The target is the catalytic subunit of molybdopterin synthase from Verrucomicrobiota, an enzyme of molybdenum cofactor biosynthesis. The site spans two helical stretches, the neighbouring strands and their connecting loops, and the binder is a 93-residue minibinder.

Target sequence: MANPVCEVLLTEAQLNVPENRVDLAAGARVDFQGIVRGSEDGREIEGIDYEAHREMAEHQLKQIAQQAAIEFGLGSVIIHHRIGFVAVGEPSLFTRACSGHREAAFQASRWIVEELKKKVPIWKRPRFRSNALRRASRPPSRRSGVASSEGATV

Starting binder sequence: GTRRRREYVEEGLTVVVDQTDESAEVEVDADPARMSSGAWDALFAVMQEARKAPRARVRVRGSGAVARSPKFLELKRYLEKMIDISDSEWLDY

Predicted structure:
């Protein structure tokens, strides 16, 4: 295979796992998903708003994919990143590295994610649940008759 | 403290950075429709380094009709936001 296939995408749409394209030289494929977790800095969130300048971010994604293919001898590389609002539990990132053997695919997958963190101008702004921390300073109200007796036991 | 001034010239891009220990001033003259691959790399690297300064500012210019183009205005707005983004808002997995 003379040239690796590099596919990069910034999208507001939900990410799907791409179908496996047949490559008779590929013995290994490593897929990675970055998934939005339920908290940020100890606070509950509904999701993350990802913001990017599309052209600048797409350029950096393309450079990372191309360099990964060269550095690790990959037959194909996929990097899909979501922008806009991504809910908790949804993937914001999908990467795929395909190579002849497993070591290069694992190394490339890790390297790609580290380079994304360093070089891709995509920012995250957590969307915090509006009163999660503020409610922690007030006892949960549960239509209990106990409220009248709590003040008396001082 | 120590002052450094640097200039980066690429197709469609000129960037001047005037930096001290406490400040960075970045002047960007850009035509994003003409920017080469090297221009995008240089612009990103400069902005990433400059925003580490405690006080960082960017000024973005385009010549003539470029200054009114949608691509330029979008880039200008984005760079002005980028200079102020905290590390905790930066991409992490």
């Amino acid at each position: 295979m003379a040239n690796p296939v590099c596919e990069v995408l910034l999208t507001e749409a939900q990410l799907n796992v791409p179908e496996n394209r047949v490559d008779l030289a590929a013995g290994a494929r490593v897929d990675f998903q970055g998934i939005v977790r339920g908290s940020e800095d100890g606070r509950e969130i509904e999701g993350i708003d990802y913001e990017a300048h599309r052209e600048m971010a797409e350029h950096q994604l393309k450079q990372i994919a191309q360099q990964a293919a060269i550095e690790f001898g990959l037959g194909s590389v996929i990097i899909h990143h979501r922008i806009g609002f991504v809910a908790v539990g949804e993937p914001s990132l999908f990467t795929r590295a395909c190579s002849g053997h497993r070591e290069a695919a694992f190394q490339a997958s890790r390297w790609i994610v580290e380079e994304l963190k360093k070089k891709v101008p995509i920012w995250k702004r957590p969307r915090f649940r509006s009163n999660a921390l503020r409610r922690a300073s007030r006892p949960p109200s549960r239509r209990s008759g106990v409220a009248s007796s709590e003040g008396a036991t001082v | 403290g120590t002052r450094r001034r640097r200039e980066y010239v690429e197709e469609g891009l000129t960037v001047v950075v005037d930096q001290t220990d406490e400040s960075a001033e970045v002047e960007v003259d850009a035509d994003p429709a003409r920017m080469s691959s090297g221009a995008w790399d240089a612009l990103f690297a400069v902005m990433q380094e400059a925003r580490k300064a405690p006080r960082a500012r960017v000024r973005v210019r385009g010549s003539g009709a470029v200054a009114r183009s949608p691509k330029f205005l979008e880039l200008k707005r984005y760079l002005e936001k980028m200079i102020d983004i905290s590390d905790s808002e930066w991409l992490d997995y």

In the starting design, binder helix 1 lies against target M56, H59 and Q60, and helix 2 against target H53 and W123. The binder's C-terminal loop, or tail, pairs with the backbone of target I122 and K124. All structures and binding effects described here are computed rather than measured.

## I85V in the tail

The I85V variant is predicted to bind about as well as the starting design, which remains the running best. Valine rests against target W123 as isoleucine does, so the extra methyl group appears to contribute little.

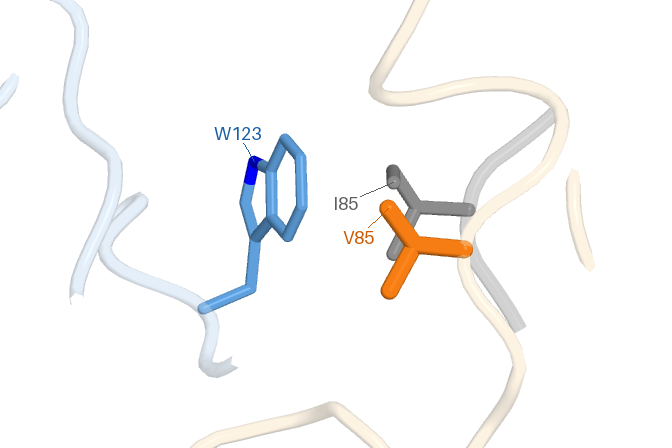
Binder I85V beside target W123, with the old side chain gray, the new one orange and the target residue blue. These views use one predicted model apiece and draw its polar contacts as dashes; some don't hold up in repeat predictions, and the text doesn't count them.

## W90R in the tail

Variant W90R is modelled as equivalent to the running best and is not kept. Tryptophan lies against target P121 and W123 and hydrogen-bonds to the K117 backbone, whereas arginine only grazes target K124. Binder D92 switches its salt bridge from target K117 to target R37, and binder Y93 reaches target F32, which may offset the loss.

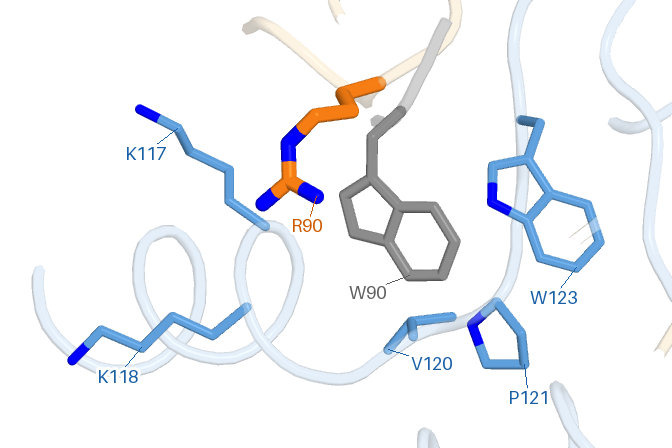
Binder W90R near target K117, P121 and W123.

## S37L in helix 1

The prediction for S37L places it below the running best. Serine hydrogen-bonds to target Q63, which a leucine side chain cannot do. The variant cannot be placed reliably on the target, so the lost bond is only a possible cause.

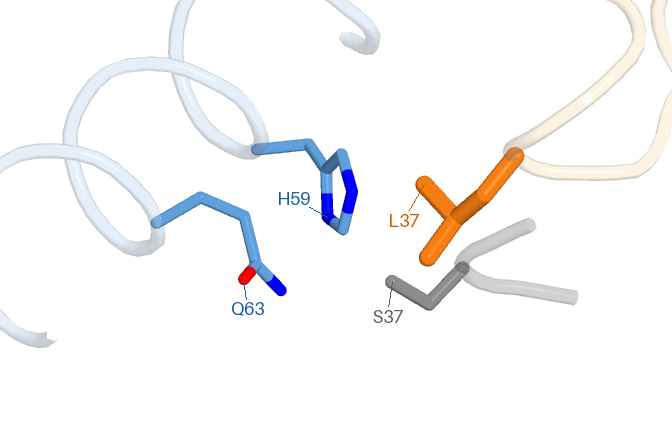
Binder S37L with target H59 and Q63.

## L79Y in helix 2

Modelling L79Y suggests poorer binding, and leucine stays. It makes only glancing contact with target M56, and no dependable arrangement emerges for the tyrosine variant. The larger, more polar ring may fit badly, but the contacts do not establish this.

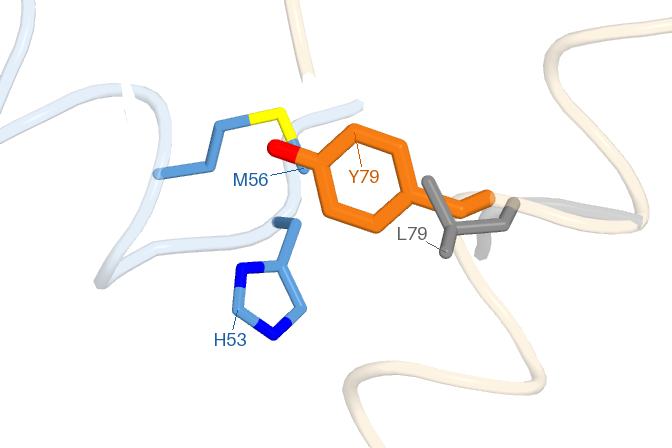
The L79Y variant laid onto the earlier design's pose, near target H53 and M56.

## K81R in helix 2

The K81R variant is expected to bind about equally well, leaving the running best unchanged. Arginine preserves lysine's salt bridge with target E51 and its packing against W123. It also brings positive charge close to target R125, at no evident net cost.

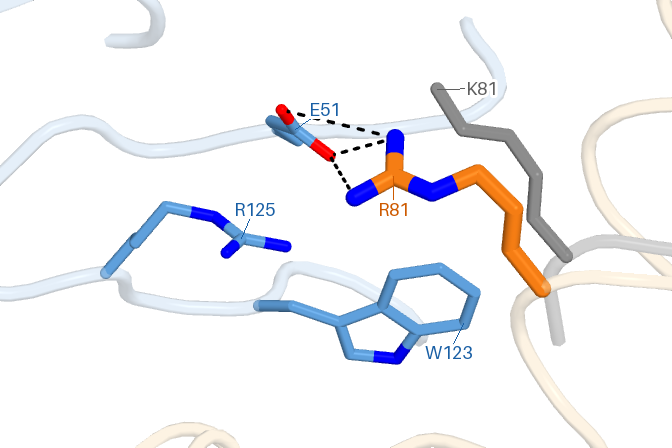
Binder K81R among target E51, W123 and R125.

## K81M in helix 2

Variant K81M behaves in the prediction much like the running best, and lysine is retained. Methionine gives up both the salt bridge and the ring contact, merely brushing target E51 and R125. Either the bridge is dispensable, or binder Y78 compensates by settling against target E51.

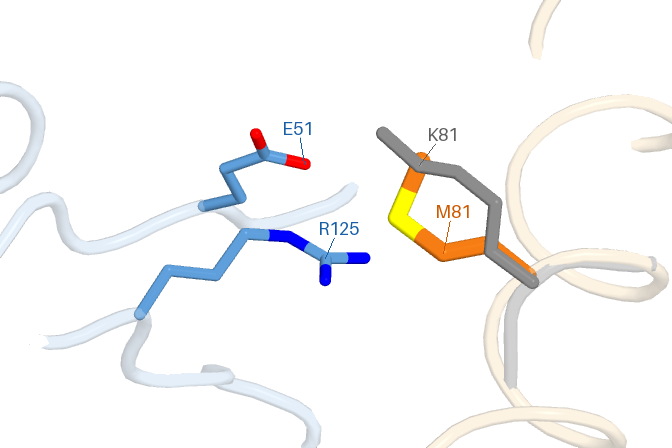
K81M near target E51 and R125, with the old binder laid onto the new pose.

## Y78E in helix 2

Computed binding for Y78E falls far below the running best. Tyrosine nestles against target A52, H53 and W123 and hydrogen-bonds to the P121 backbone. The variant's placement is uncertain, but a smaller, charged side chain is probably a poor replacement for that broad aromatic surface.

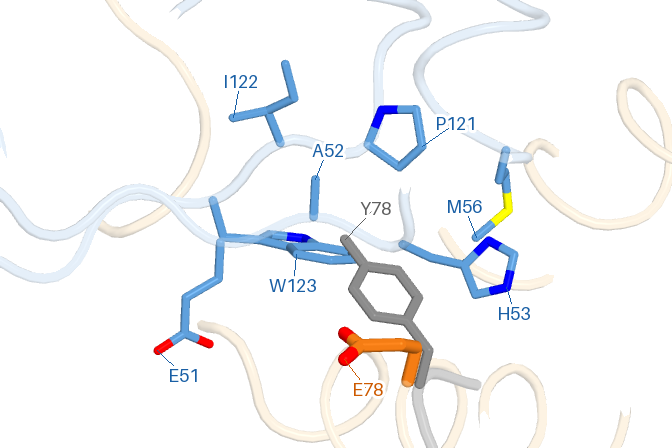
Binder Y78E with target A52, H53, P121 and W123.

## L91I in the tail

Modelling L91I suggests unchanged binding, and it is not carried forward. Both residues contact target Y50 and I122 and make a backbone hydrogen bond with I122. Isoleucine also touches target K117, and binder Y93 meets target F32, without apparent benefit.

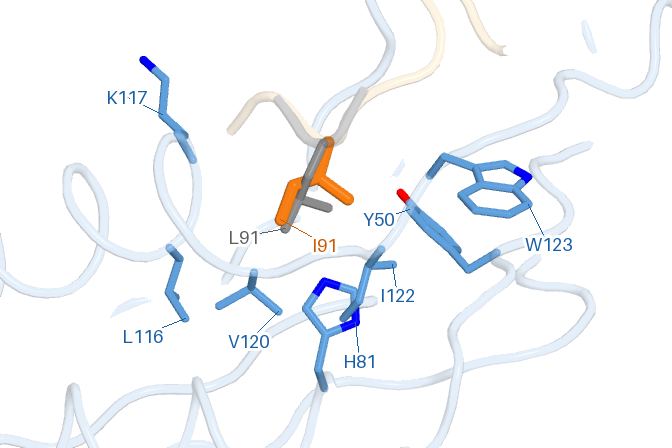
Binder L91I beside target Y50, K117 and I122.

## I85E in the tail

The I85E variant is predicted to bind better and becomes the running best. Glutamate retains little of isoleucine's contact with target W123, so its own contacts do not explain the gain. The benefit may be indirect: binder Y78 exchanges its hydrogen bond to the target P121 backbone for bonds to E51 and the A52 backbone, although binder D92 loses its bridge to target K117.

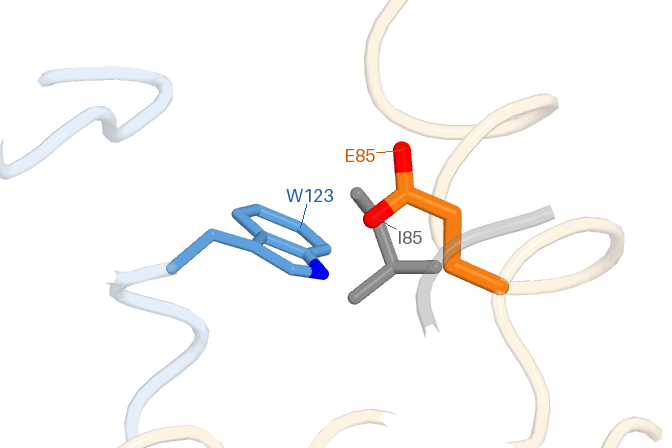
Binder I85E beside target W123.

## W90R alongside E85

Variant W90R, now made with E85 present, is modelled as a weaker binder and is set aside. Here tryptophan spreads across target K118, K119, V120, P121 and W123, while arginine offers just a hydrogen bond to the K118 backbone. The ring's broader footprint in this design may explain why a previously neutral substitution carries a cost.

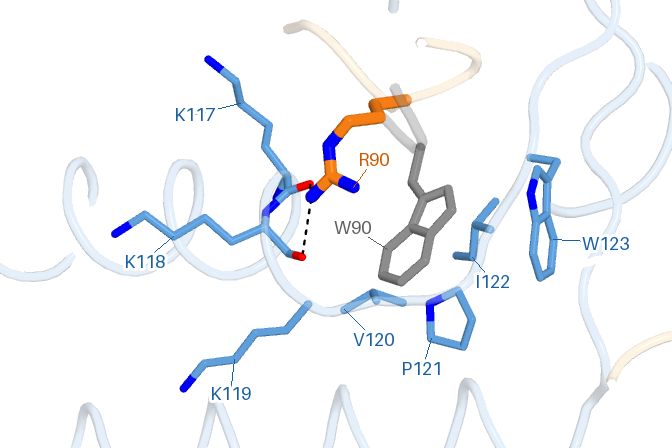
Binder W90R along target K118, K119, P121 and W123.

## Y78H in helix 2

The prediction puts Y78H far below the running best. Histidine still contacts target E51, A52, H53 and W123, but hydrogen-bonds to the H53 backbone in place of E51 and the A52 backbone. A ring alone seems insufficient, and the reach of tyrosine's hydroxyl probably matters.

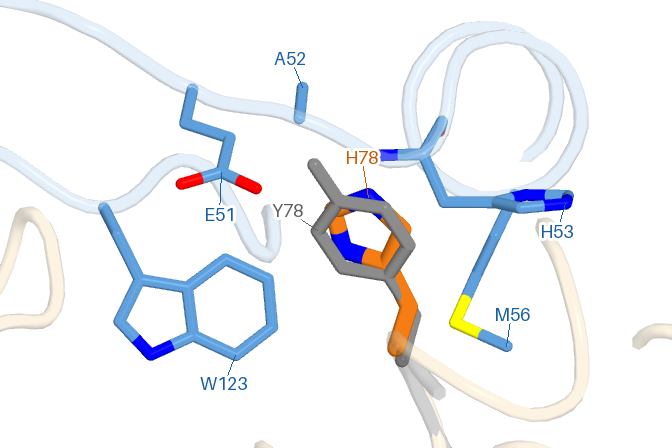
Binder Y78H among target E51, A52, H53 and W123.

## L75T in helix 2

Modelling L75T suggests much poorer binding, so leucine remains. Threonine replaces packing against target H53 with a hydrogen bond, while binder Y78 loses its bond to target E51 and binder M82 leaves target M56. Leucine's nonpolar bulk may seat the helix in a way that a short, polar side chain cannot.

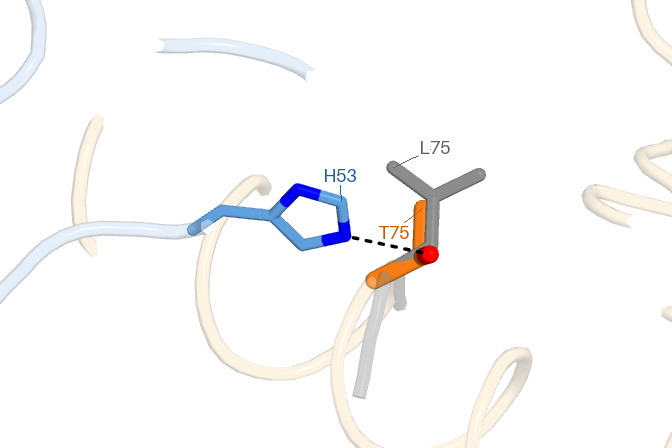
Binder L75T beside target H53.

## D41S in helix 1

The D41S variant is expected to bind more strongly and becomes the running best. Serine keeps aspartate's hydrogen bond to target H59 but no longer packs against it, and binder F44 and M82 lose contact with target M56. A small, neutral partner may be cheaper to strip of water, though the contacts alone do not account for the improvement.

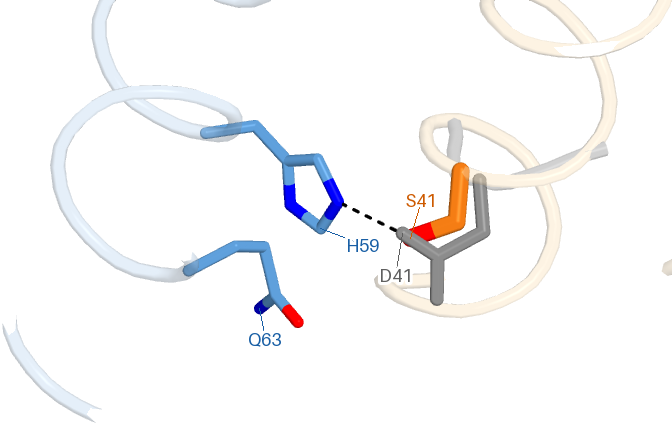
D41S near target H59 and Q63, with the old binder laid onto the new pose.

## E85I in the tail

Variant E85I behaves in the prediction as a far weaker binder, and glutamate stays. In the running best, E85 now forms a salt bridge with target R125, which isoleucine trades for packing against W123. Binder Q48 also loses its bond to the target K118 backbone, and binder R77 its bridge to target E51. Together with the neutral valine result, this suggests that negative charge serves the position better than nonpolar contact.

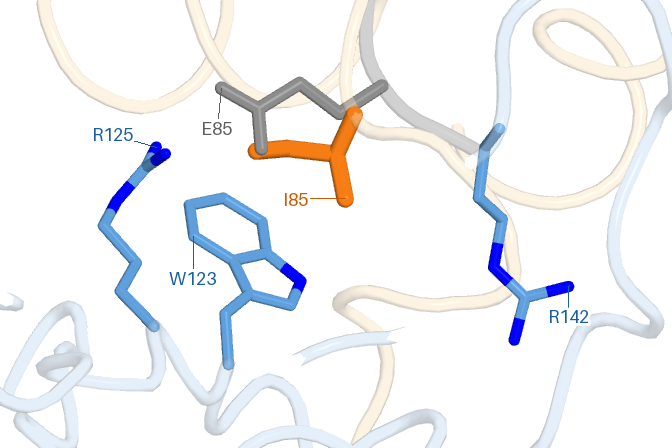
Binder E85I with target W123, R125 and R142.

## F44L in helix 1

Computed binding places F44L above the running best, and it is carried forward. Phenylalanine contacts target Q60, K119 and P121, whereas leucine sits against M56 and Q60. Binder L75 and M82 also close onto target M56, and binder Q48 moves its hydrogen bond from the backbone of target K118 to that of K119. The smaller side chain may let both helices gather around the target methionine.

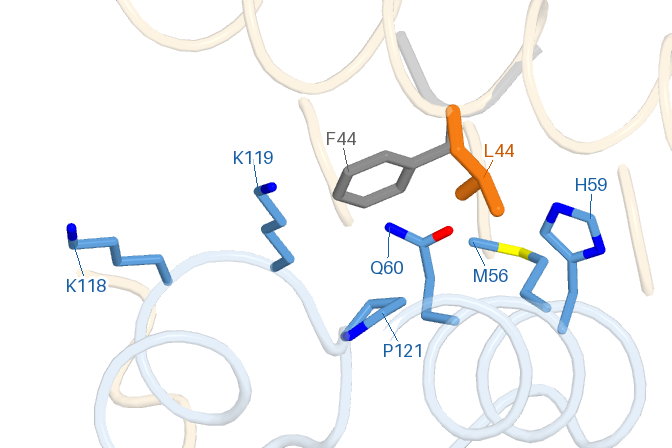
Binder F44L among target M56, Q60, K119 and P121.

## L91A in the tail

Modelling L91A suggests better binding, making it the running best. Leucine at this stage contacts target H81, L116, K117 and I122 but lacks its earlier backbone hydrogen bond to I122. Alanine restores that bond and touches target Y50 and I122, while binder Y93 gains contact with target K117. Less bulk may ease the backbone pairing, apparently outweighing the withdrawal of binder L75 and M82 from target M56.

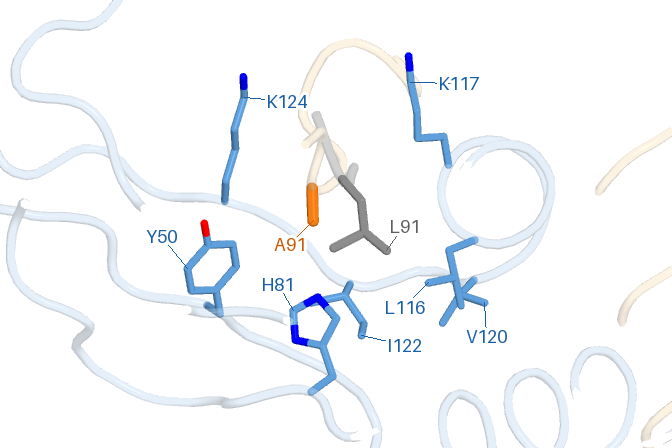
Binder L91A near target Y50, H81, K117 and I122.

## Y78M in helix 2

The Y78M variant is predicted to bind far worse, and tyrosine is retained. Methionine still contacts target E51, H53 and W123 and adds M56, but loses A52 and the hydrogen bond to E51. A flexible, nonpolar chain seemingly cannot replace a rigid ring tipped with a hydroxyl.

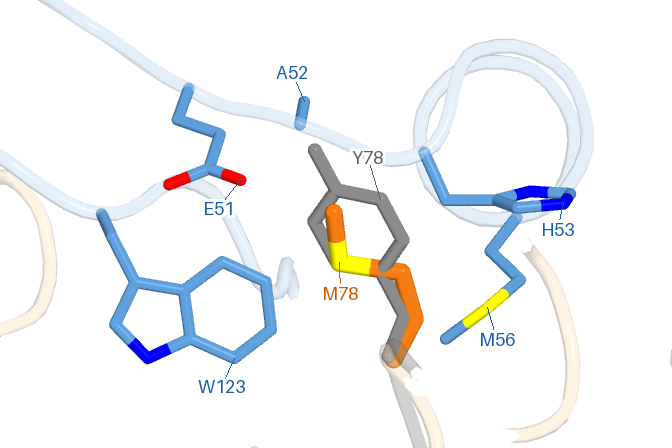
Binder Y78M among target E51, H53, M56 and W123.

## What the target asks of a binder

The best design overall carries D41S, F44L, I85E and L91A. It is predicted to bind far better than the start, with a confidently modelled interface.

Final binder sequence: GTRRRREYVEEGLTVVVDQTDESAEVEVDADPARMSSGAWSALLAVMQEARKAPRARVRVRGSGAVARSPKFLELKRYLEKMIDESDSEWADY

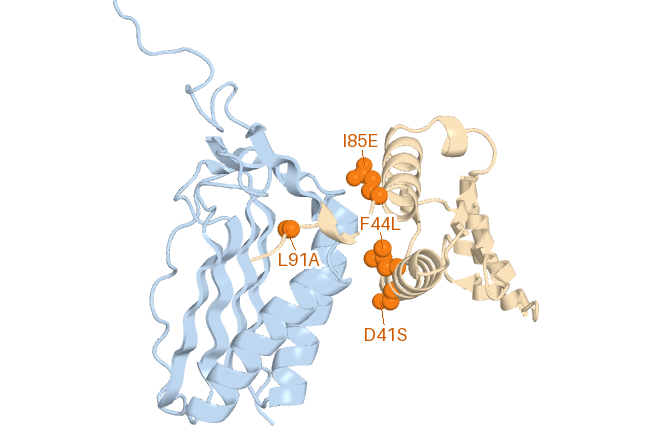
The final complex, with the target pale blue, the binder pale orange and side chains that differ from the start as orange spheres.

On helix 2, the predictions strongly favor tyrosine at binder position 78, lying against target H53 and W123 and hydrogen-bonding to E51, supported by leucines at binder positions 75 and 79. On helix 1, they favor serine at 37, a small neutral hydrogen-bonding residue at 41 facing target H59, and leucine over phenylalanine at 44 beside target M56. Binder W40 and Y93 also make broad contacts, but neither is varied.

In the tail, the predictions favor an acidic residue at 85 near target R125, tryptophan at 90 across target P121 and W123, and a small residue at 91, where the backbone pairs with target I122. Binder position 81 is tolerant in the starting design. The choices to avoid, on these predictions, are glutamate, histidine or methionine at 78, threonine at 75, tyrosine at 79, leucine at 37 and, once E85 is present, arginine at 90 or a return to isoleucine at 85.